# Binder Design Against PemK, Step by Step

The target is the growth inhibitor PemK from unclassified Limnohabitans.

Target sequence: MTSKPSFSVGDVVMIVFPYTDLSSNKLRPAVLITHPDRDGDFIAAAVTSKSGHEGSLPLSNTDMVAGNLKKDSYIRADKLFTFHASIVKRNIGQVKPGIVRNTLNVLCPVLGCC

Starting binder sequence: ETEFPYILKLRNKNGIIVVRSTDENKMRILLSIIKEIAKSKGLKVSPDFVEVIPKSKKIIFGIEIEIQ

In silico complex, binder last:
Amino acid sequence: MTSKPSFSVGDVVMIVFPYTDLSSNKLRPAVLITHPDRDGDFIAAAVTSKSGHEGSLPLSNTDMVAGNLKKDSYIRADKLFTFHASIVKRNIGQVKPGIVRNTLNVLCPVLGCC
Amino acid sequence: ETEFPYILKLRNKNGIIVVRSTDENKMRILLSIIKEIAKSKGLKVSPDFVEVIPKSKKIIFGIEIEIQ
């Protein structure tokens, strides 16, 4: 009965982002920083291949415990999304445990929790 | 039409975090949690600044707070 996609903190997922002026959807990578809540929503940080963003964290295949990135990337700890799991198209892997902690460490001073 | 029409901005001297959401209720829950954490650390949280965004449909509205 429950053929469920199982999502965990640290999963790297591809998300469908609808464009308002286009019929095509673009897939964007993100790293989950929470488990899905009771409604199936979670919080994720954007992943980009573009360097130069202040406070971004490098993310390469040596940071992955499962799956592979096509190219070296960065986690944008200052660019978060909340969304329902239904917009996730695929799970492409999972980061090492410390990567999520490092992401939270970048967030924490801005949130005032450290 | 719009990607994530609800925006929460969190500002202090250390930077800005932008959270975009597809769900107003989830944005407000997150805002409440963030305020609670800040207050538990003895930080001051500004009143909510609510900005109703024009009819562009990109953002229905946003809330900004400052944490000191």

All structures and binding outcomes below are computed estimates, not measurements, and only experiments could confirm them.

## 1. V to E at position 18

Q: The starting design serves as the first reference. Its V18 sits on a strand that pairs with the target, sharing backbone-to-backbone hydrogen bonds with the target's D78 and L80. The substitution is V to E at position 18. Rate it: helps, hurts, or neutral?

A: Helps, by prediction, and plainly so. The backbone hydrogen bonds to D78 and L80 stay. Elsewhere, the binder's E3 now rests against the target's F17, while the binder's I34 lets go of L111. A likely reason is charge: an acidic side chain suits a spot close to the target's K79. E18 is carried forward in the new reference.

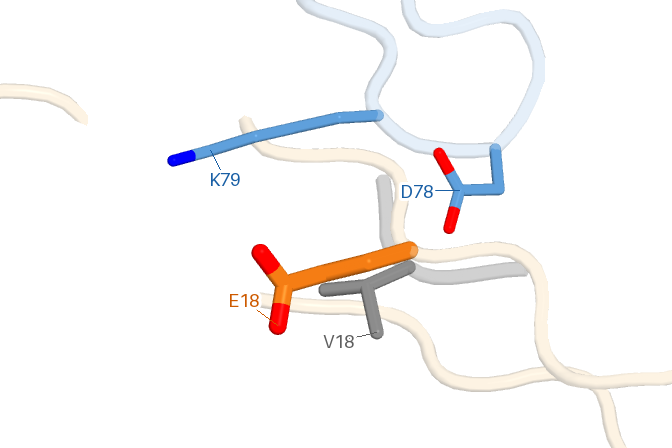
V18E in close-up, with the old side chain gray, the new one orange and the target's D78 and K79 blue. The close-ups each come from a single predicted structure, whose polar contacts are dashed; some don't hold up in repeat predictions, and the text doesn't count them.

## 2. K to M at position 35, I to R at position 37

Q: K35 and I37 both lie on the binder's first helix, and neither holds a lasting contact with the target. The substitutions are K to M at position 35 and I to R at position 37. Is the predicted binding of the binder to the target lower or higher after them?

A: Lower, by a large margin in the prediction. The model no longer settles on a trustworthy placement, so there are no new contacts to read. The old contacts don't explain the drop either, and this step alone cannot divide the blame. The reference stays as it was.

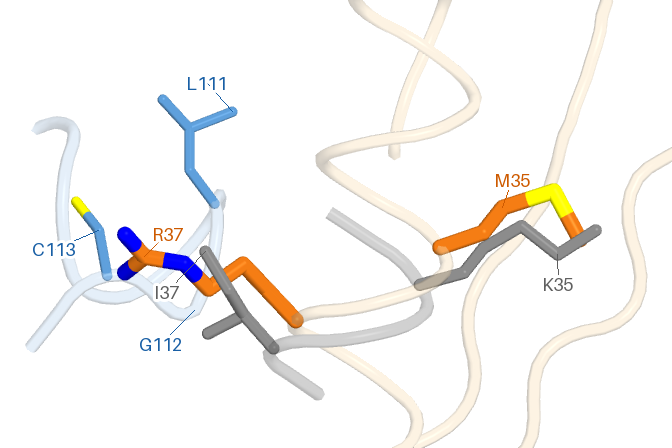
K35M and I37R in close-up, with the target's L111, G112 and C113.

## 3. I to M at position 16, K to Y at position 41

Q: I16, on a strand, only brushes the target's D78 and V110. K41, on the first helix, lies against the target's C113. The substitutions are I to M at position 16 and K to Y at position 41. Do they undermine what the reference already does well against the target?

A: Yes, they are predicted to undermine it, and the binding comes out plainly worse. M16 brushes the same residues as before, but Y41 merely grazes G112 and C113. The whole pose shifts, and the binder's E3 loses F17. The weaker hold at position 41 may contribute, though the two substitutions are not separated. The reference is unchanged.

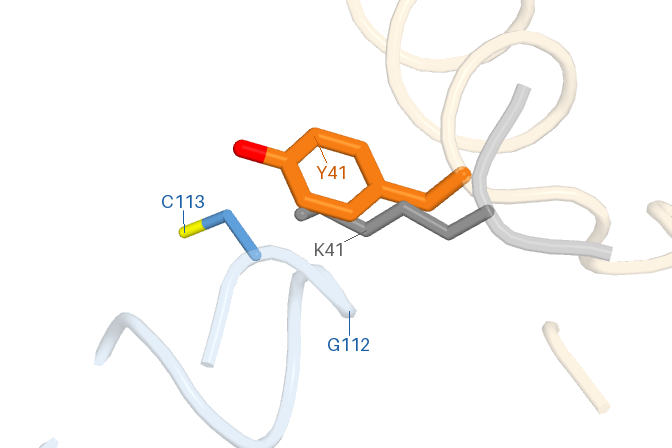
K41Y in close-up, with the target's G112 and C113.

## 4. I to R at position 37

Q: Here one substitution from step 2 is tried alone: I to R at position 37. The helix residue I37 has no lasting contact with the target. Is predicted binding better after this, or not?

A: Not. It's worse in the prediction, though by less than when K35M came along. The model again gives no placement reliable enough to show what R37 touches, so the contacts offer no explanation. The reference keeps I37.

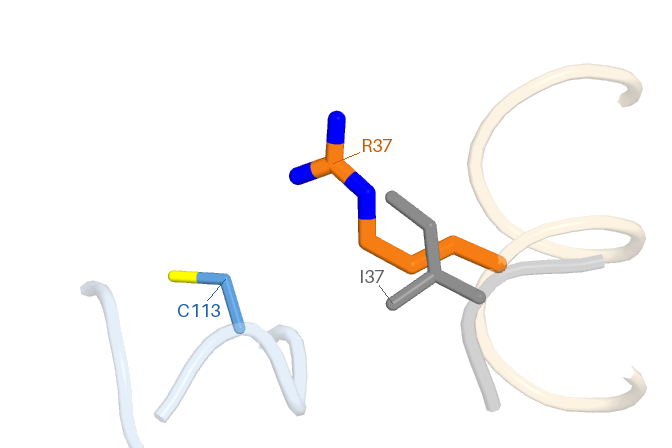
I37R in close-up, with the target's C113.

## 5. P to I at position 5, R to T at position 20

Q: P5, on the binder's first strand, has no lasting contact with the target. R20, on the second, shares backbone hydrogen bonds with the target's L80 and T82 and lies against F81. The substitutions are P to I at position 5 and R to T at position 20. Rate them: help, hurt, or neutral?

A: They help, the model predicts, by a plain margin. I5 now rests against the target's P18. T20 keeps the backbone hydrogen bonds and touches F17 as well as F81. There are losses too: the binder's E3 releases F17, and its F4 releases F17 and F81. A greasy isoleucine plausibly suits the proline, but the two substitutions' shares can't be told apart. Both are carried forward.

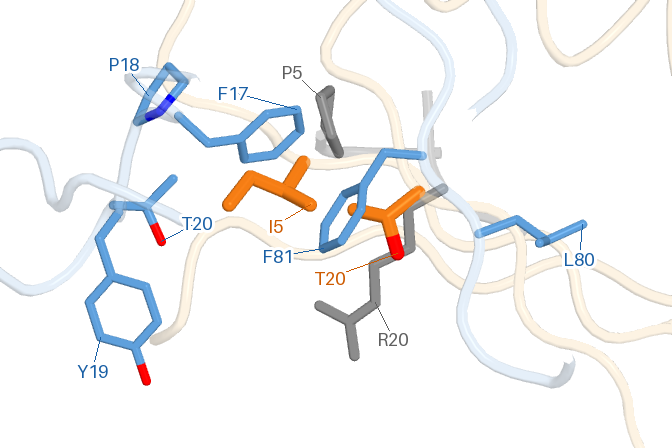
P5I and R20T in close-up, with the target's F17, P18, Y19, T20, L80 and F81.

## 6. E to K at position 18, I to V at position 67

Q: In the current reference, E18 forms a salt bridge with the target's K79 besides its backbone hydrogen bonds to D78 and L80. I67, on the binder's last strand, just grazes G112. The substitutions are E to K at position 18 and I to V at position 67. Is predicted binding lower or higher after them?

A: Lower, and the predicted loss is large. No dependable pose comes back, so the new contacts are unknown. Charge offers a likely reason: K18 would put a positive side chain near the target's positive K79. The I67V change came along, however, and its part is not isolated. The reference stands.

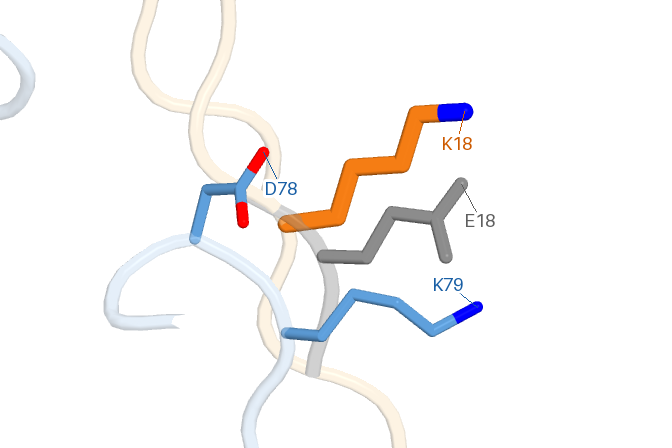
E18K, laid onto the earlier design's pose, with the target's D78 and K79.

## 7. I to F at position 17, T to L at position 20, K to P at position 55

Q: I17, on the second strand, nestles against the target's L80, L107, V110 and L111. T20 touches F17 and F81 and keeps its backbone hydrogen bonds to L80 and T82. K55, on another strand, has no lasting contact with the target. The substitutions are I to F at position 17, T to L at position 20 and K to P at position 55. Do they undermine what the reference does well?

A: Yes, by prediction they undermine it, and binding is plainly worse. Yet F17 on the binder keeps the old contacts and adds D78, while L20 adds K79. What disappears is the hold of the binder's N14 on the target's P109. The contacts at the substituted positions don't explain the result, and no single change can be blamed. The reference is kept.

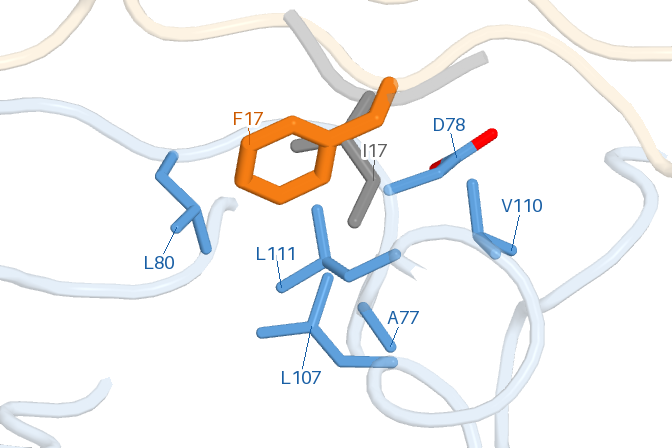
I17F in close-up, with the target's A77, D78, L80, L107, V110 and L111.

## 8. E to Q at position 3, I to Y at position 17

Q: E3, on the first strand, has no lasting contact with the target in this reference. I17 fills the greasy patch formed by the target's L80, L107, V110 and L111. The substitutions are E to Q at position 3 and I to Y at position 17. Is predicted binding better after them, or not?

A: Not. It's far worse in the prediction, and the modelled pose can't be relied on. Tyrosine is larger than isoleucine and carries a polar hydroxyl, which may sit poorly in a greasy patch. That remains a guess, because E3Q was changed at the same time. The reference stays put.

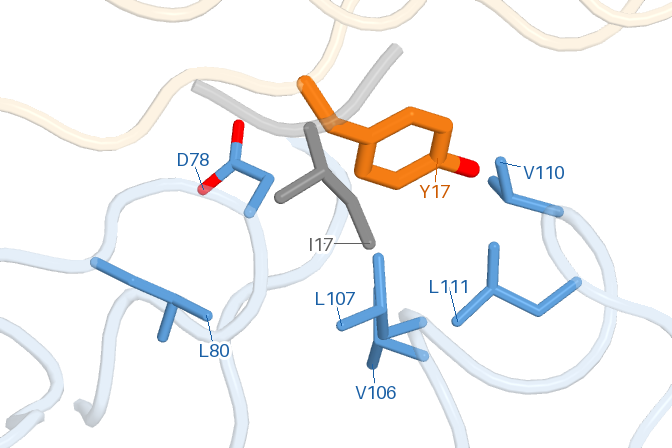
I17Y in close-up, with the target's D78, L80, V106, L107, V110 and L111.

## 9. I to K at position 17

Q: Position 17 is now tested alone, with the substitution I to K. The old isoleucine rests against the target's L80, L107, V110 and L111. Rate it: helps, hurts, or neutral?

A: Hurts, and the predicted damage is large. No reliable pose is available to show where K17 goes. Since nothing else changes, the loss belongs to this substitution. The likely reason is that a charged side chain is a poor match for greasy neighbors. The reference retains I17.

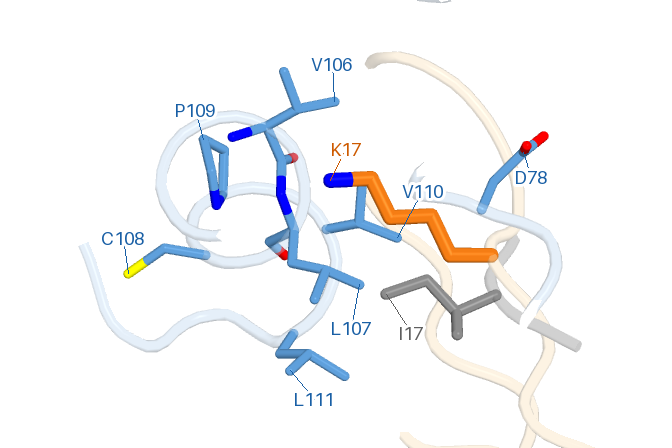
I17K, laid onto the earlier design's pose, with the target's D78, V106, L107, C108, P109, V110 and L111.

## 10. E to D at position 18, K to F at position 26

Q: E18 holds its salt bridge to the target's K79. K26, on the first helix, forms salt bridges with the target's D37, D39 and D41. The substitutions are E to D at position 18 and K to F at position 26. Is predicted binding lower or higher after them?

A: Lower, plainly, according to the model. D18 keeps the backbone hydrogen bonds to D78 and L80 but loses the salt bridge to K79. F26 gives up the acidic cluster and lies against T82 instead. The binder's N14 also loses its hydrogen bond to P109's backbone. Lost charge pairing is the likely reason, without telling which position matters more. The reference does not move.

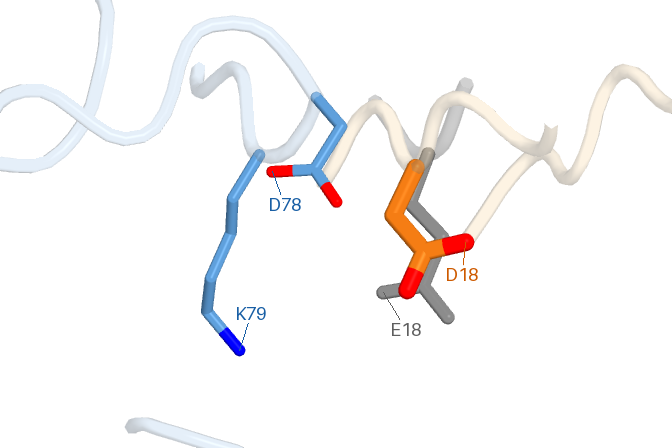
E18D in close-up, with the target's D78 and K79.

## 11. I to R at position 37

Q: The substitution I to R at position 37 returns, now on a reference that carries I5 and T20. I37 still has no lasting contact with the target. Does the change undermine what the reference already does well?

A: No, it keeps pace; predicted binding is about the same. R37 makes no lasting contact with the target either, which fits a neutral result. The same substitution looked harmful in step 4, so its effect seems to depend on the rest of the design. The reference keeps I37.

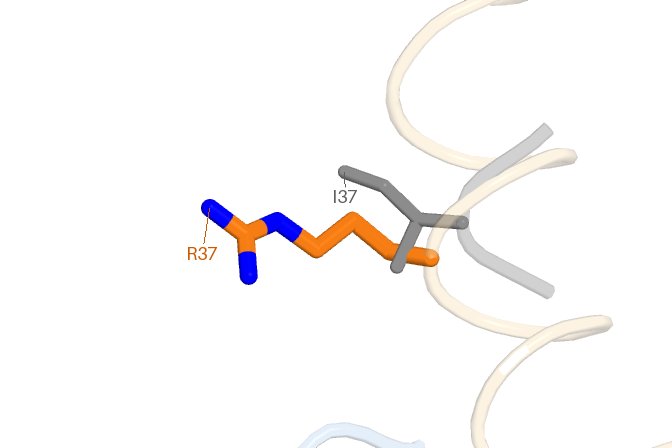
I37R in close-up, with no target residue near enough to be drawn.

## 12. K to E at position 26

Q: K26 reaches the target's D37, D39 and D41 through salt bridges and also lies against D41. The single substitution is K to E at position 26. Is predicted binding better after it, or not?

A: Not. It's far worse by prediction, and no trustworthy pose emerges. This substitution acts alone, so the loss is its own. The likely reason is simple: a negative side chain replaces a positive one in front of negative aspartates, turning attraction into repulsion. The reference keeps K26.

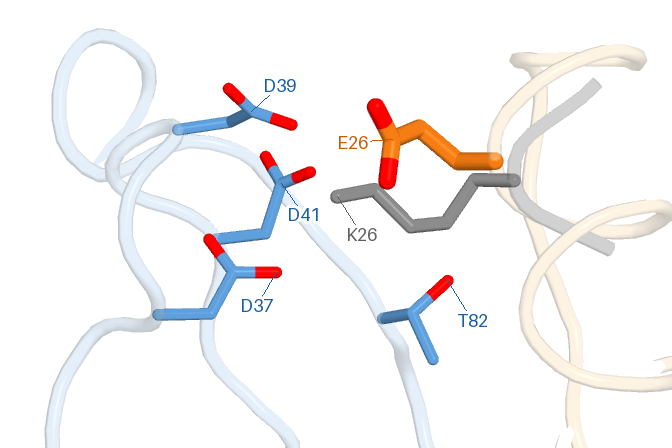
K26E in close-up, with the target's D37, D39, D41 and T82.

## 13. E to D at position 3, E to W at position 18, S to N at position 56

Q: E3 and the loop residue S56 have no lasting contact with the target, while E18 has its salt bridge to K79 and its backbone hydrogen bonds to D78 and L80. The substitutions are E to D at position 3, E to W at position 18 and S to N at position 56. Rate them: help, hurt, or neutral?

A: They hurt, with a large predicted loss and no dependable pose. Tryptophan has no negative charge to offer K79, which is a plausible part of the story. With the other two changes present, that part can't be sized. The reference is unchanged.

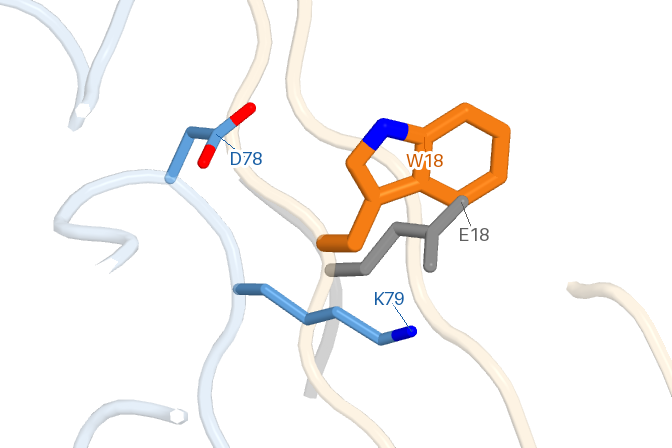
E18W in close-up, with the target's D78 and K79.

## 14. T to Q at position 22, K to R at position 26

Q: T22, in a loop, lies against the target's P18. K26 forms its salt bridges with D37, D39 and D41. The substitutions are T to Q at position 22 and K to R at position 26. Is predicted binding lower or higher after them?

A: Lower, by a large predicted margin, and again without a reliable pose. Arginine keeps the positive charge, so charge alone doesn't account for the loss. The contacts can't say whether position 22, position 26 or the pair is responsible. The reference remains.

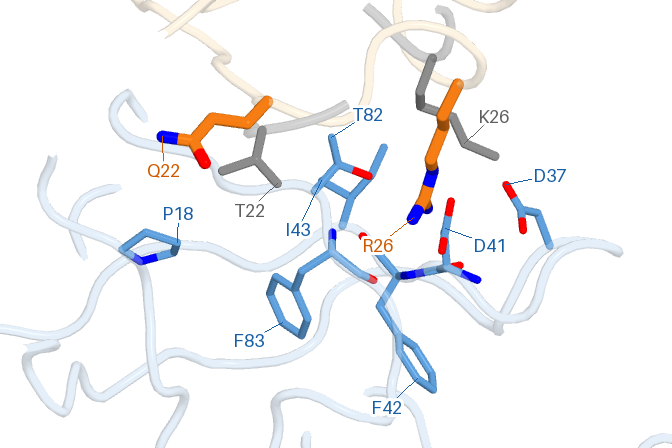
T22Q and K26R, laid onto the earlier design's pose, with the target's P18, D37, D41, F42, I43, T82 and F83.

## 15. E to K at position 3, N to K at position 14, S to F at position 21

Q: E3 has no lasting contact with the target. The side chain of N14, in a loop, hydrogen-bonds to the backbone of the target's P109. The side chain of S21, on the second strand, does the same with T82. The substitutions are E to K at position 3, N to K at position 14 and S to F at position 21. Do they undermine what the reference does well?

A: Yes, they undermine it badly in the prediction. K14 still touches P109 and F21 still touches T82, but both side-chain hydrogen bonds are gone. Phenylalanine cannot form one with its side chain, so that loss is expected. How much each substitution costs is unresolved. The reference holds.

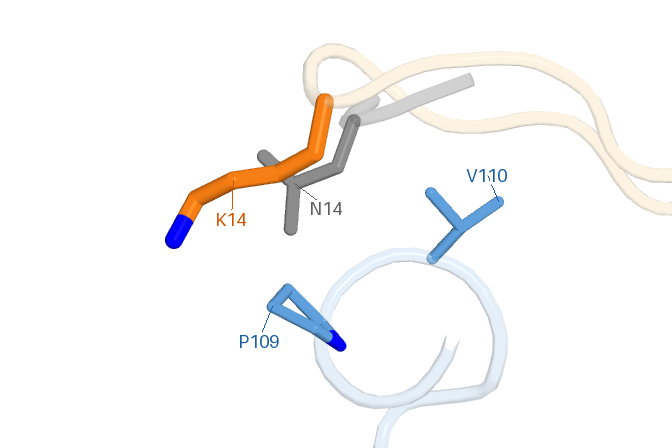
N14K in close-up, with the target's P109 and V110.

## 16. I to V at position 17

Q: I17 sits against the target's L80, L107, V110 and L111. The substitution is I to V at position 17, on its own. Is predicted binding better after it, or not?

A: Not better; essentially unchanged, the model suggests. V17 keeps all those neighbors and also touches D78. Valine is only slightly smaller than isoleucine and just as greasy, which probably explains the tie. The reference still carries I17.

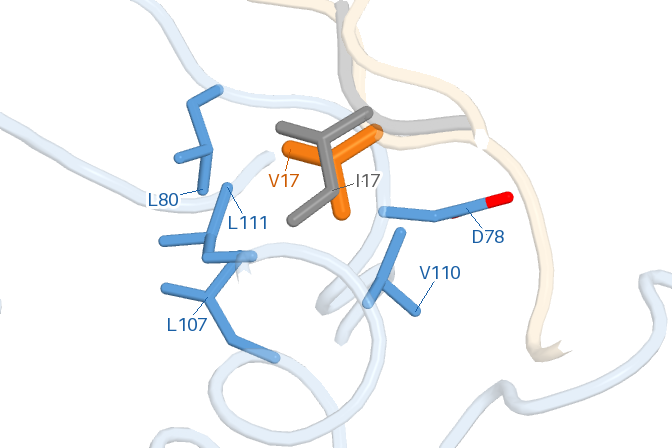
I17V in close-up, with the target's D78, L80, L107, V110 and L111.

## 17. G to R at position 15, I to V at position 17, I to R at position 37

Q: G15, at the start of the second strand, only grazes the target's V110. I17 fills its greasy patch, and I37 has no lasting contact with the target. The substitutions are G to R at position 15, I to V at position 17 and I to R at position 37. Rate them: help, hurt, or neutral?

A: They help, by a plain predicted margin. R15 now lies against V110, V17 keeps its patch and adds D78, and R37 grazes G112 and C113. The binder's L10 gains L111, while N14 loses P109. I17V and I37R were each neutral alone on this same reference, so the gain points to G15R or to the combination. All three are carried forward.

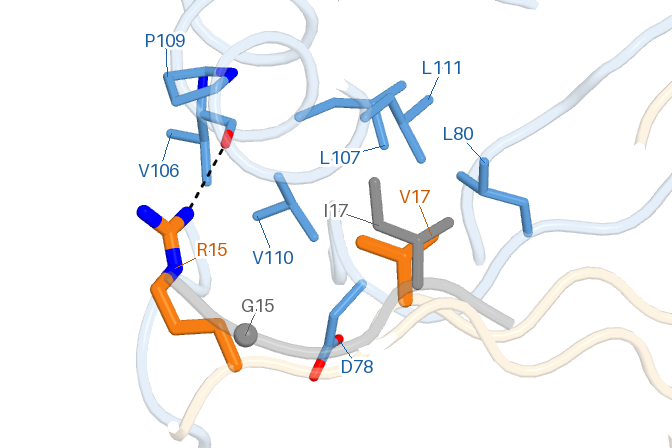
G15R and I17V in close-up, with the target's D78, L80, V106, L107, P109, V110 and L111.

## 18. L to V at position 10, D to K at position 23

Q: L10, on the first strand, rests against the target's L111. D23, in a loop, sits uncomfortably near the target's D41, negative beside negative. The substitutions are L to V at position 10 and D to K at position 23. Is predicted binding lower or higher after them?

A: Higher, and by a large margin in the prediction. V10 keeps L111, and K23 forms a salt bridge with D41. The binder's E3 now touches P18, and N12 hydrogen-bonds to P109's backbone. Swapping repulsion for attraction at position 23 is a likely contributor, though L10V is not tested apart from it. Both are carried forward.

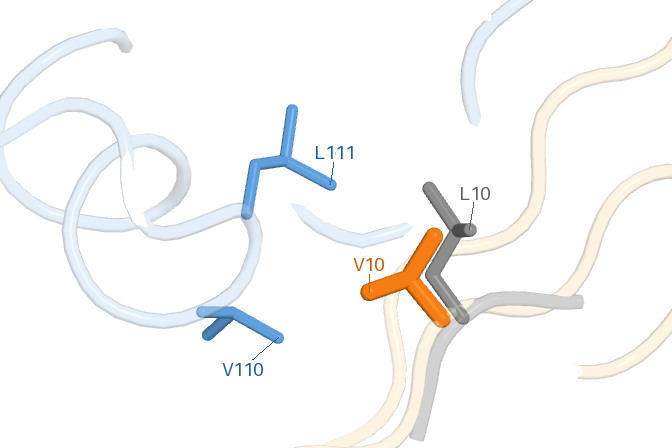
L10V in close-up, with the target's V110 and L111.

## The best design

The design from step 18 is the best overall, and it is predicted to bind far better than the start. It carries P5I, L10V, G15R, I17V, V18E, R20T, D23K and I37R.

Final binder sequence: ETEFIYILKVRNKNRIVEVTSTKENKMRILLSIIKERAKSKGLKVSPDFVEVIPKSKKIIFGIEIEIQ

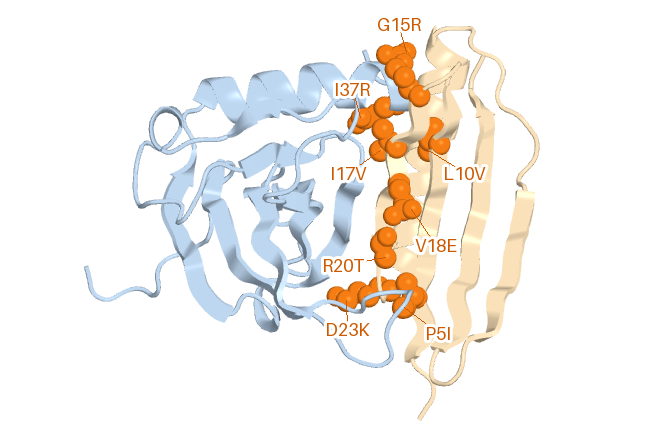
The whole final complex, with the target pale blue, the binder pale orange and the side chains that differ from the start as orange spheres.

## What this target wants from a binder

The predictions favor a greasy, mid-sized side chain at position 17, against the target's L80, L107, V110 and L111. Isoleucine and valine tie there, lysine alone is heavily penalized, and phenylalanine and tyrosine appear only in losing groups.

Charge matters around that core. Position 26 favors lysine, facing D37, D39 and D41: glutamate alone is strongly disfavored, and phenylalanine and arginine fare badly in company. Position 18 favors glutamate, near K79; lysine, aspartate and tryptophan all lose there, though always alongside other changes. Lysine at position 23, paired with D41, looks promising but arrived with L10V.

At the edges, isoleucine at position 5 suits P18 and threonine at position 20 suits F17 and F81, though they were tested together. Arginine at position 15, against V110, is a likely but unisolated gain. Small polar side chains at positions 12 and 21 supply hydrogen bonds to P109, V110 and T82. Lysine at position 41 holds C113, and the one group that replaced it did worse.

What the predictions advise against is a charge in the greasy patch, a negative side chain facing the aspartates, or a positive one facing K79. Position 37 shows that a substitution's effect can change with the design around it, so it is worth retesting as the reference moves on.